The starting design was a nanobody (VHH) modelled against NrdH-redoxin from Actinomycetes, with its CDR3 lying along a strand of the target.

Target sequence: MSRAGYVDGVEVLWRPGCPFCVKLRHGLRRRGIPTTEIDIWKDPGAAERVRAVTGGDETVPTVFVGGVALVNPSVREVAAAVAREFPDRASEMLSSRRDRGRPRWWSRVIRAVQGGETA

Starting nanobody: QVQLQESGGGLVQAGGSLRLSCAASGTIDSINTMGWYRQAPGKERELVAGITRSGTTFYADSVKGRFTISRDNAKNTVYLQMNSLKPEDTAVYYCAVVVPIRGLPRVFRIYWGQGTQVTVSS

The two are predicted to dock like this:
Amino acid sequence: MSRAGYVDGVEVLWRPGCPFCVKLRHGLRRRGIPTTEIDIWKDPGAAERVRAVTGGDETVPTVFVGGVALVNPSVREVAAAVAREFPDRASEMLSSRRDRGRPRWWSRVIRAVQGGETA
Amino acid sequence: QVQLQESGGGLVQAGGSLRLSCAASGTIDSINTMGWYRQAPGKERELVAGITRSGTTFYADSVKGRFTISRDNAKNTVYLQMNSLKPEDTAVYYCAVVVPIRGLPRVFRIYWGQGTQVTVSS
């Protein structure tokens, strides 16, 4: 999914040494919310996306969900954005049931990363 | 809700100039940051320049001193003056505006234009 500014999922832009980033990433993992984590110190394009939202600062964590950006959000705020931006997929994206296997959308993400398959 | 209309792209010789414009219309209380991005073939989209509501500007290093961003808040319009153009500036240029969501102070909707081609020949 490469539309400019639109994210088909949840992207968490973070940096090493950021305590708020650690807290958010941990909280999202505990809730089982699937994310792509992007280190802005390793990805200058990601740092620029943060600056565009914040007005020039590299304030992290910054989360992109669909067509919106969230600056230093809570897990609850991320979940609410997922529900708003992806109403048809929110139940699957916000599920914490690991032992039923991975959700169908998670399998599509894994296959896309491994072999270029698209959903 | 917000529509963006870009104009001013085209073909120009190296050393030449172009001025891009982007007008935002629709249901808009305020626009926080307005900006220009570009994407060359085979490359990722990159920020070119941005300008805050108060007029603070920021630029990619590759365009500093050559490009100037400005905005007209009354018209909800952002401009990019591109001088001393180089073949490396060839790309599709996208306007973007960052709009706060009413009632959600840390949540922003990002609107993108369709893009306008800038081609710089040597």

Residues are numbered sequentially along each chain, without an antibody numbering scheme. In CDR3, R106, F108 and I110 formed backbone hydrogen bonds with the target's V71, A69 and G67, while R106 and R109 made salt bridges to its E77 and E85. CDR2 rested on the target's G55 and G56, and the framework met its A4, G5 and E48. All structures and outcomes described here were computed, and none was confirmed by experiment.

The first trial, T33S + R106W + F108I, reduced predicted binding. In CDR1, S33 gained a hydrogen bond to the backbone of the target's A52. Tryptophan at 106 replaced the salt bridge to target E77 with a hydrogen bond and packing, and I108 kept target V53 but traded V71 for A69. No single mutation could be blamed from this trial.

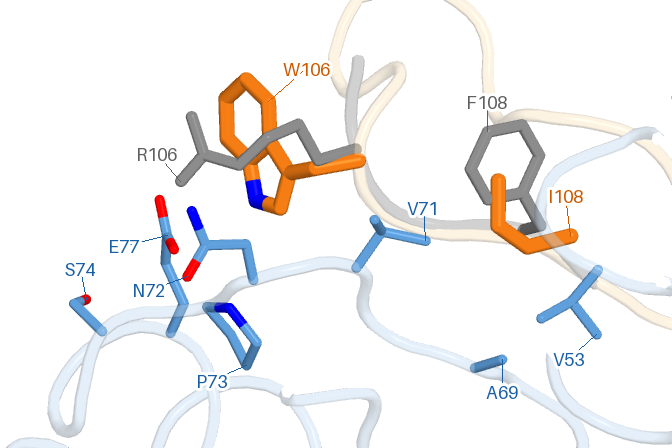
R106W and F108I near target V53, A69, V71 and E77, with old side chains gray, new ones orange and target residues blue. Each close-up shows one of several predicted models, with close polar atoms joined by dashes; the description keeps to bonds found in a majority of the models.

F108I alone, in the second trial, also gave a poorer predicted binder. Phenylalanine had spanned the target's V53 and V71, whereas the variant could not be placed reliably. A shorter, branched side chain probably covered this hydrophobic patch less well than a ring.

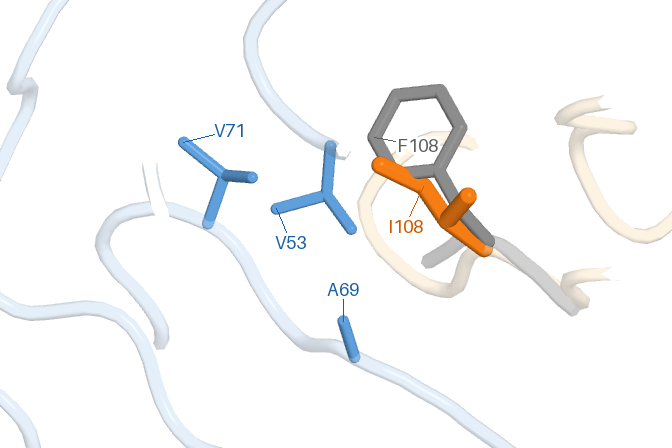
F108I beside target V53, A69 and V71.

In the third trial, R109S was expected to reduce affinity. Arginine had lain against the target's G67 and V68 and paired with E85. Serine only grazed the first two and lost the salt bridge, suggesting that length, charge or both mattered here.

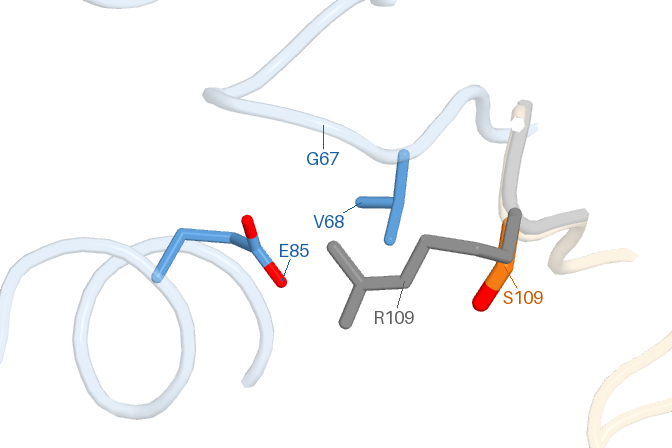
R109S with target G67, V68 and E85.

Predicted binding was reduced by V107Y + F108I in the fourth trial. Valine at 107 had packed against the target's L70, but the variant had no dependable pose. Since F108I alone had done the same, the tyrosine's effect remained unknown.

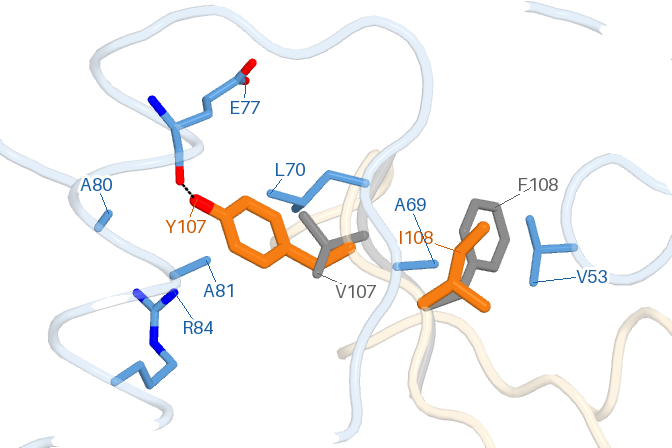
V107Y and F108I among target V53, A69, L70 and R84.

The fifth trial, V107L, yielded a poorer predicted binder. Leucine kept the contact with target L70 and added V68, so the contacts did not explain the decline. One possibility was that this strand-like stretch preferred a side chain branched at the beta carbon, as valine is.

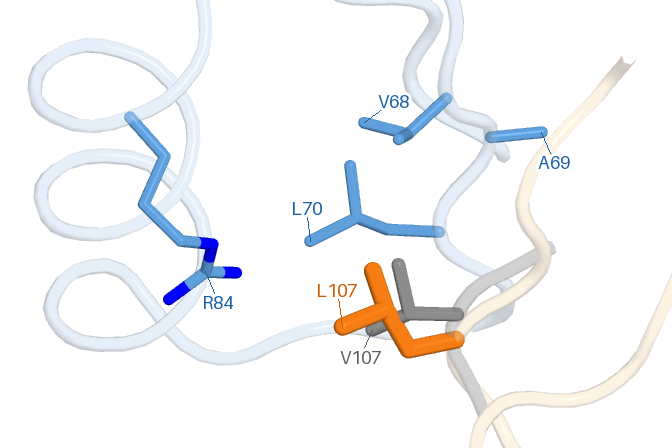
V107L next to target V68, A69, L70 and R84.

V107T + I110F, the sixth trial, improved predicted binding. Threonine, also beta-branched, only brushed the target's A69, L70 and R84. Phenylalanine at 110 retained the backbone bond to target G67 and the packing on F64, and also reached V53. The ring's wider hydrophobic coverage was a plausible cause, although neither mutation was tested alone. This variant became the current lead.

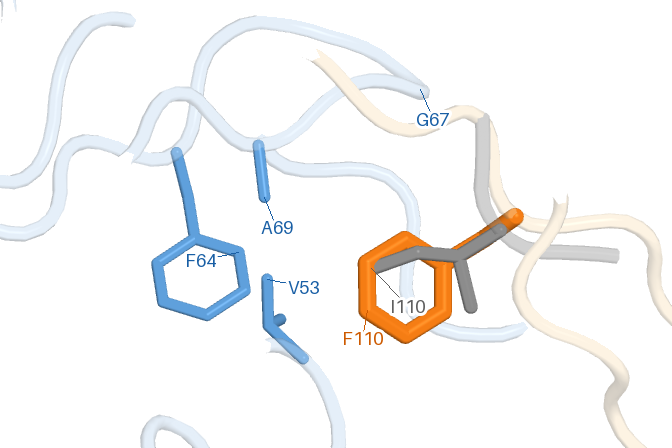
I110F with target V53, F64, G67 and A69.

In the seventh trial, L104I + R106P + F110W was expected to reduce affinity. Position 104 stayed at the margin of the interface. Proline at 106 kept a backbone bond to target V71 but lost arginine's other interactions with V71, N72 and E77. Tryptophan at 110 gave up target F64 and picked up G5 and A52. The binder's P105 gained packing on target L70, P73 and E77, which evidently did not compensate for the combined changes.

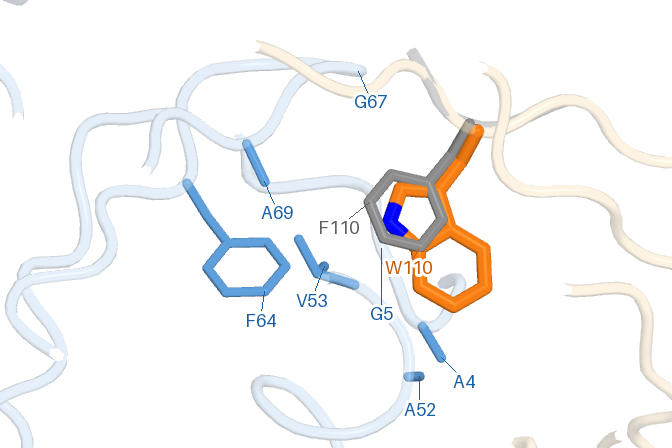
F110W among target G5, A52, V53 and F64.

The eighth trial, N32K + F108Y, produced a better predicted binder. In CDR1, asparagine's hydrogen bond to the backbone of target V53 gave way to lysine packing on V53 and T54. Tyrosine at 108 reproduced phenylalanine's contacts with target V53, V71 and A69, consistent with a ring suiting that site. Their shares of the gain could not be separated, and both mutations entered the current lead.

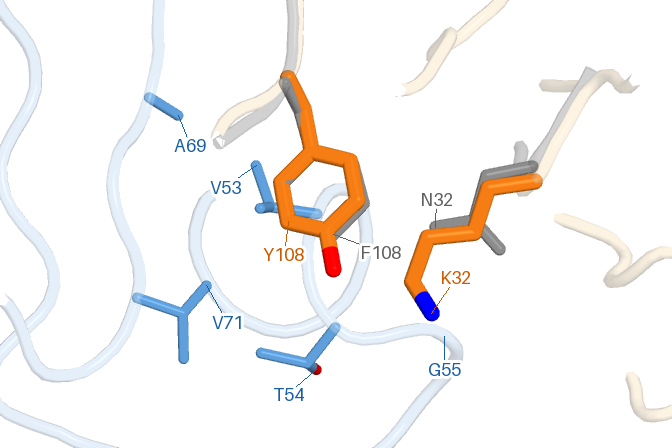
N32K and F108Y near target V53, T54, A69 and V71.

Predicted binding was greatly reduced in the ninth trial, F58Y + L104G. In CDR2, phenylalanine had packed on the target's R51, A52 and G56, whereas tyrosine only skimmed the first two. The binder's R106 also lost its salt bridge to target E77. The added hydroxyl may have fitted poorly against this surface, or glycine may have loosened CDR3.

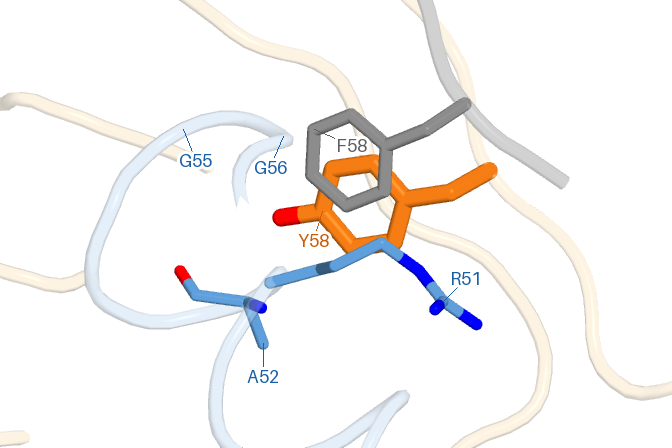
F58Y against target R51, A52, G55 and G56.

K32Y + T107V + Y108F made a far poorer predicted binder in the tenth trial. Tyrosine at 32 kept the packing on target V53 and T54 and added a hydrogen bond to the T54 backbone. V107 packed on target V68 and L70, and F108 matched the contacts of Y108. Nothing in these contacts accounted for the drop, which could have come from the new tyrosine or from either return to a starting residue.

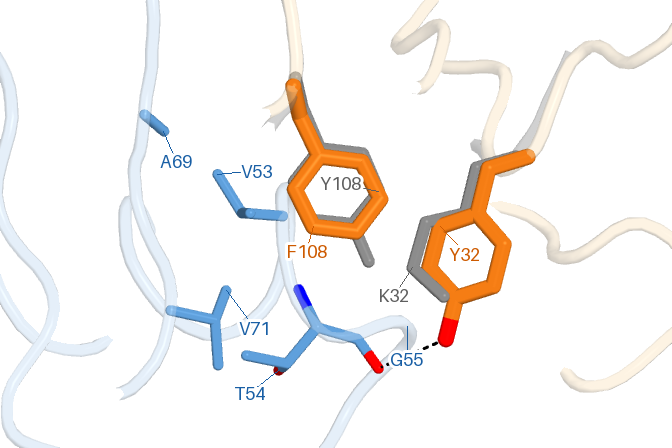
K32Y and Y108F beside target V53, T54, A69 and V71.

The eleventh trial, V98T + P105S + Y108P, was expected to reduce affinity sharply. The variant had no trustworthy pose. V98 and P105 had made only light contact, but Y108 had packed on target V53 and V71 and bonded to the A69 backbone. Proline lacks both an aromatic ring and a backbone amide hydrogen, making it the likeliest cause, though an unproven one.

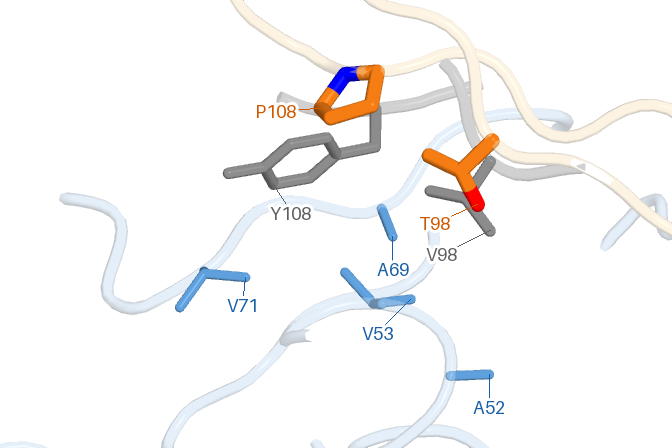
V98T and Y108P, with the variant laid onto the earlier design's pose, near target A52, V53, A69 and V71.

With F58V + V98R, the twelfth trial, predicted binding was much reduced. Again the complex could not be modelled with confidence. Valine removed the ring that had covered target R51, A52 and G56, and arginine introduced a long, charged side chain where V98 had grazed the nonpolar target residues A52 and V53. Either could have disrupted the fit.

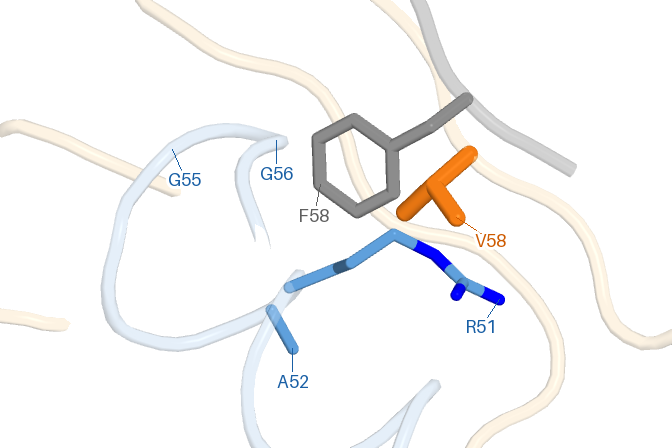
F58V with target R51, A52, G55 and G56.

In the thirteenth trial, R106L left predicted binding essentially unchanged. Leucine preserved the backbone pairing and packing with target V71, while losing the other hydrogen bonds to V71 and N72 and the salt bridge to E77. Those polar side-chain interactions therefore appeared dispensable, at least while the V71 packing remained. The current lead kept arginine.

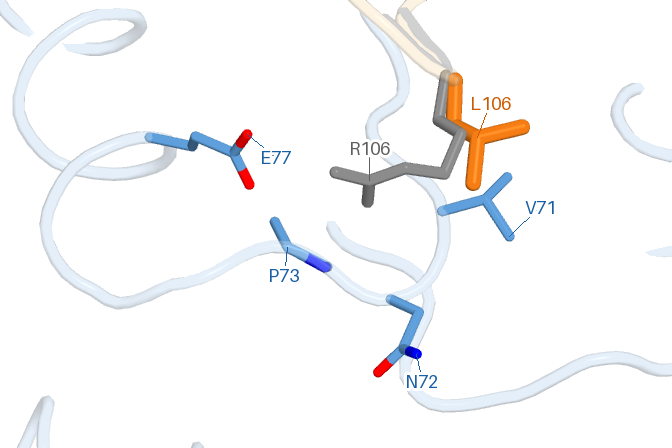
R106L near target V71, N72, P73 and E77.

S30N + V98L + V99L, the fourteenth trial, was expected to enhance affinity. Positions 30 and 99 had no stable contact with the target before or after, but leucine at 98 packed on target V53, which valine had merely brushed. The binder's L47 and T107 gained packing on target A52 and L70 respectively, while its K32 and Y108 lost V53. The longer hydrophobic side chain may have seated the interface better, although indirect effects of the other two mutations were possible. All three passed into the current lead.

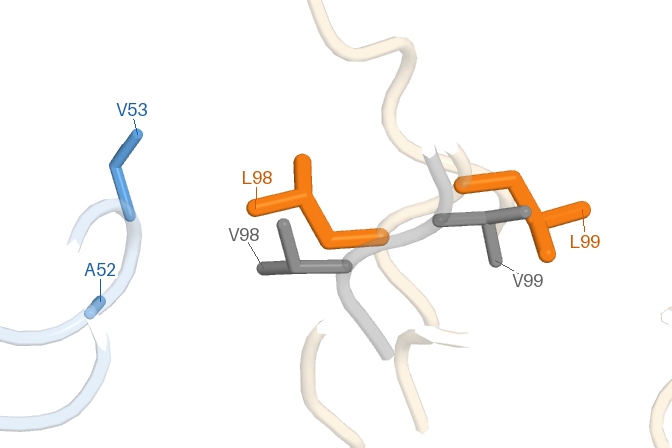
V98L and V99L with target A52 and V53.

The fifteenth trial, T52S, improved predicted binding. Serine at this CDR2 position packed on target G55 as threonine had, and the binder's F110 lost its contact with target V53. The contacts offered no clear explanation, though shedding a methyl group may have eased the approach to the glycine. The mutation was retained.

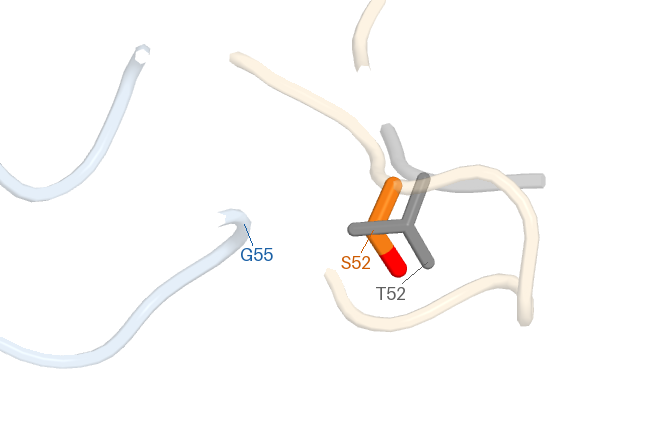
T52S beside target G55.

The best design overall carried S30N + N32K + T52S + V98L + V99L + V107T + F108Y + I110F. It had a confidently modelled interface and was a far better predicted binder than the starting nanobody.

Final nanobody: QVQLQESGGGLVQAGGSLRLSCAASGTIDNIKTMGWYRQAPGKERELVAGISRSGTTFYADSVKGRFTISRDNAKNTVYLQMNSLKPEDTAVYYCAVLLPIRGLPRTYRFYWGQGTQVTVSS

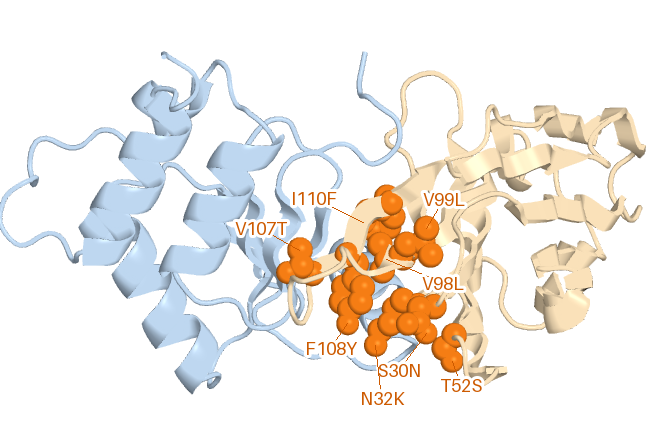
The whole final complex, with the target pale blue, the binder pale orange and the side chains that differ from the start as orange spheres.

Taken together, the predictions favored a CDR3 whose backbone at 106, 108 and 110 paired with the target's V71, A69 and G67. Along this stretch they favored phenylalanine or tyrosine at 108, arginine at 109 facing target E85, and phenylalanine at 110 against target F64. Position 106 accepted arginine or leucine, both packing on target V71, and threonine at 107 accompanied a gain. Elsewhere on the binder, the preferred designs had leucine at 98 on target V53, lysine at 32 on T54, a small serine at 52 on G55, and phenylalanine at 58 across R51, A52 and G56.

The predictions argued most directly against leucine at 107, isoleucine at 108 and serine at 109, each tested alone. Proline at 106 or 108, tryptophan at 106 or 110, tyrosine at 32, arginine at 98 and replacements of F58 were disfavored only in combinations, so the case against each was less certain.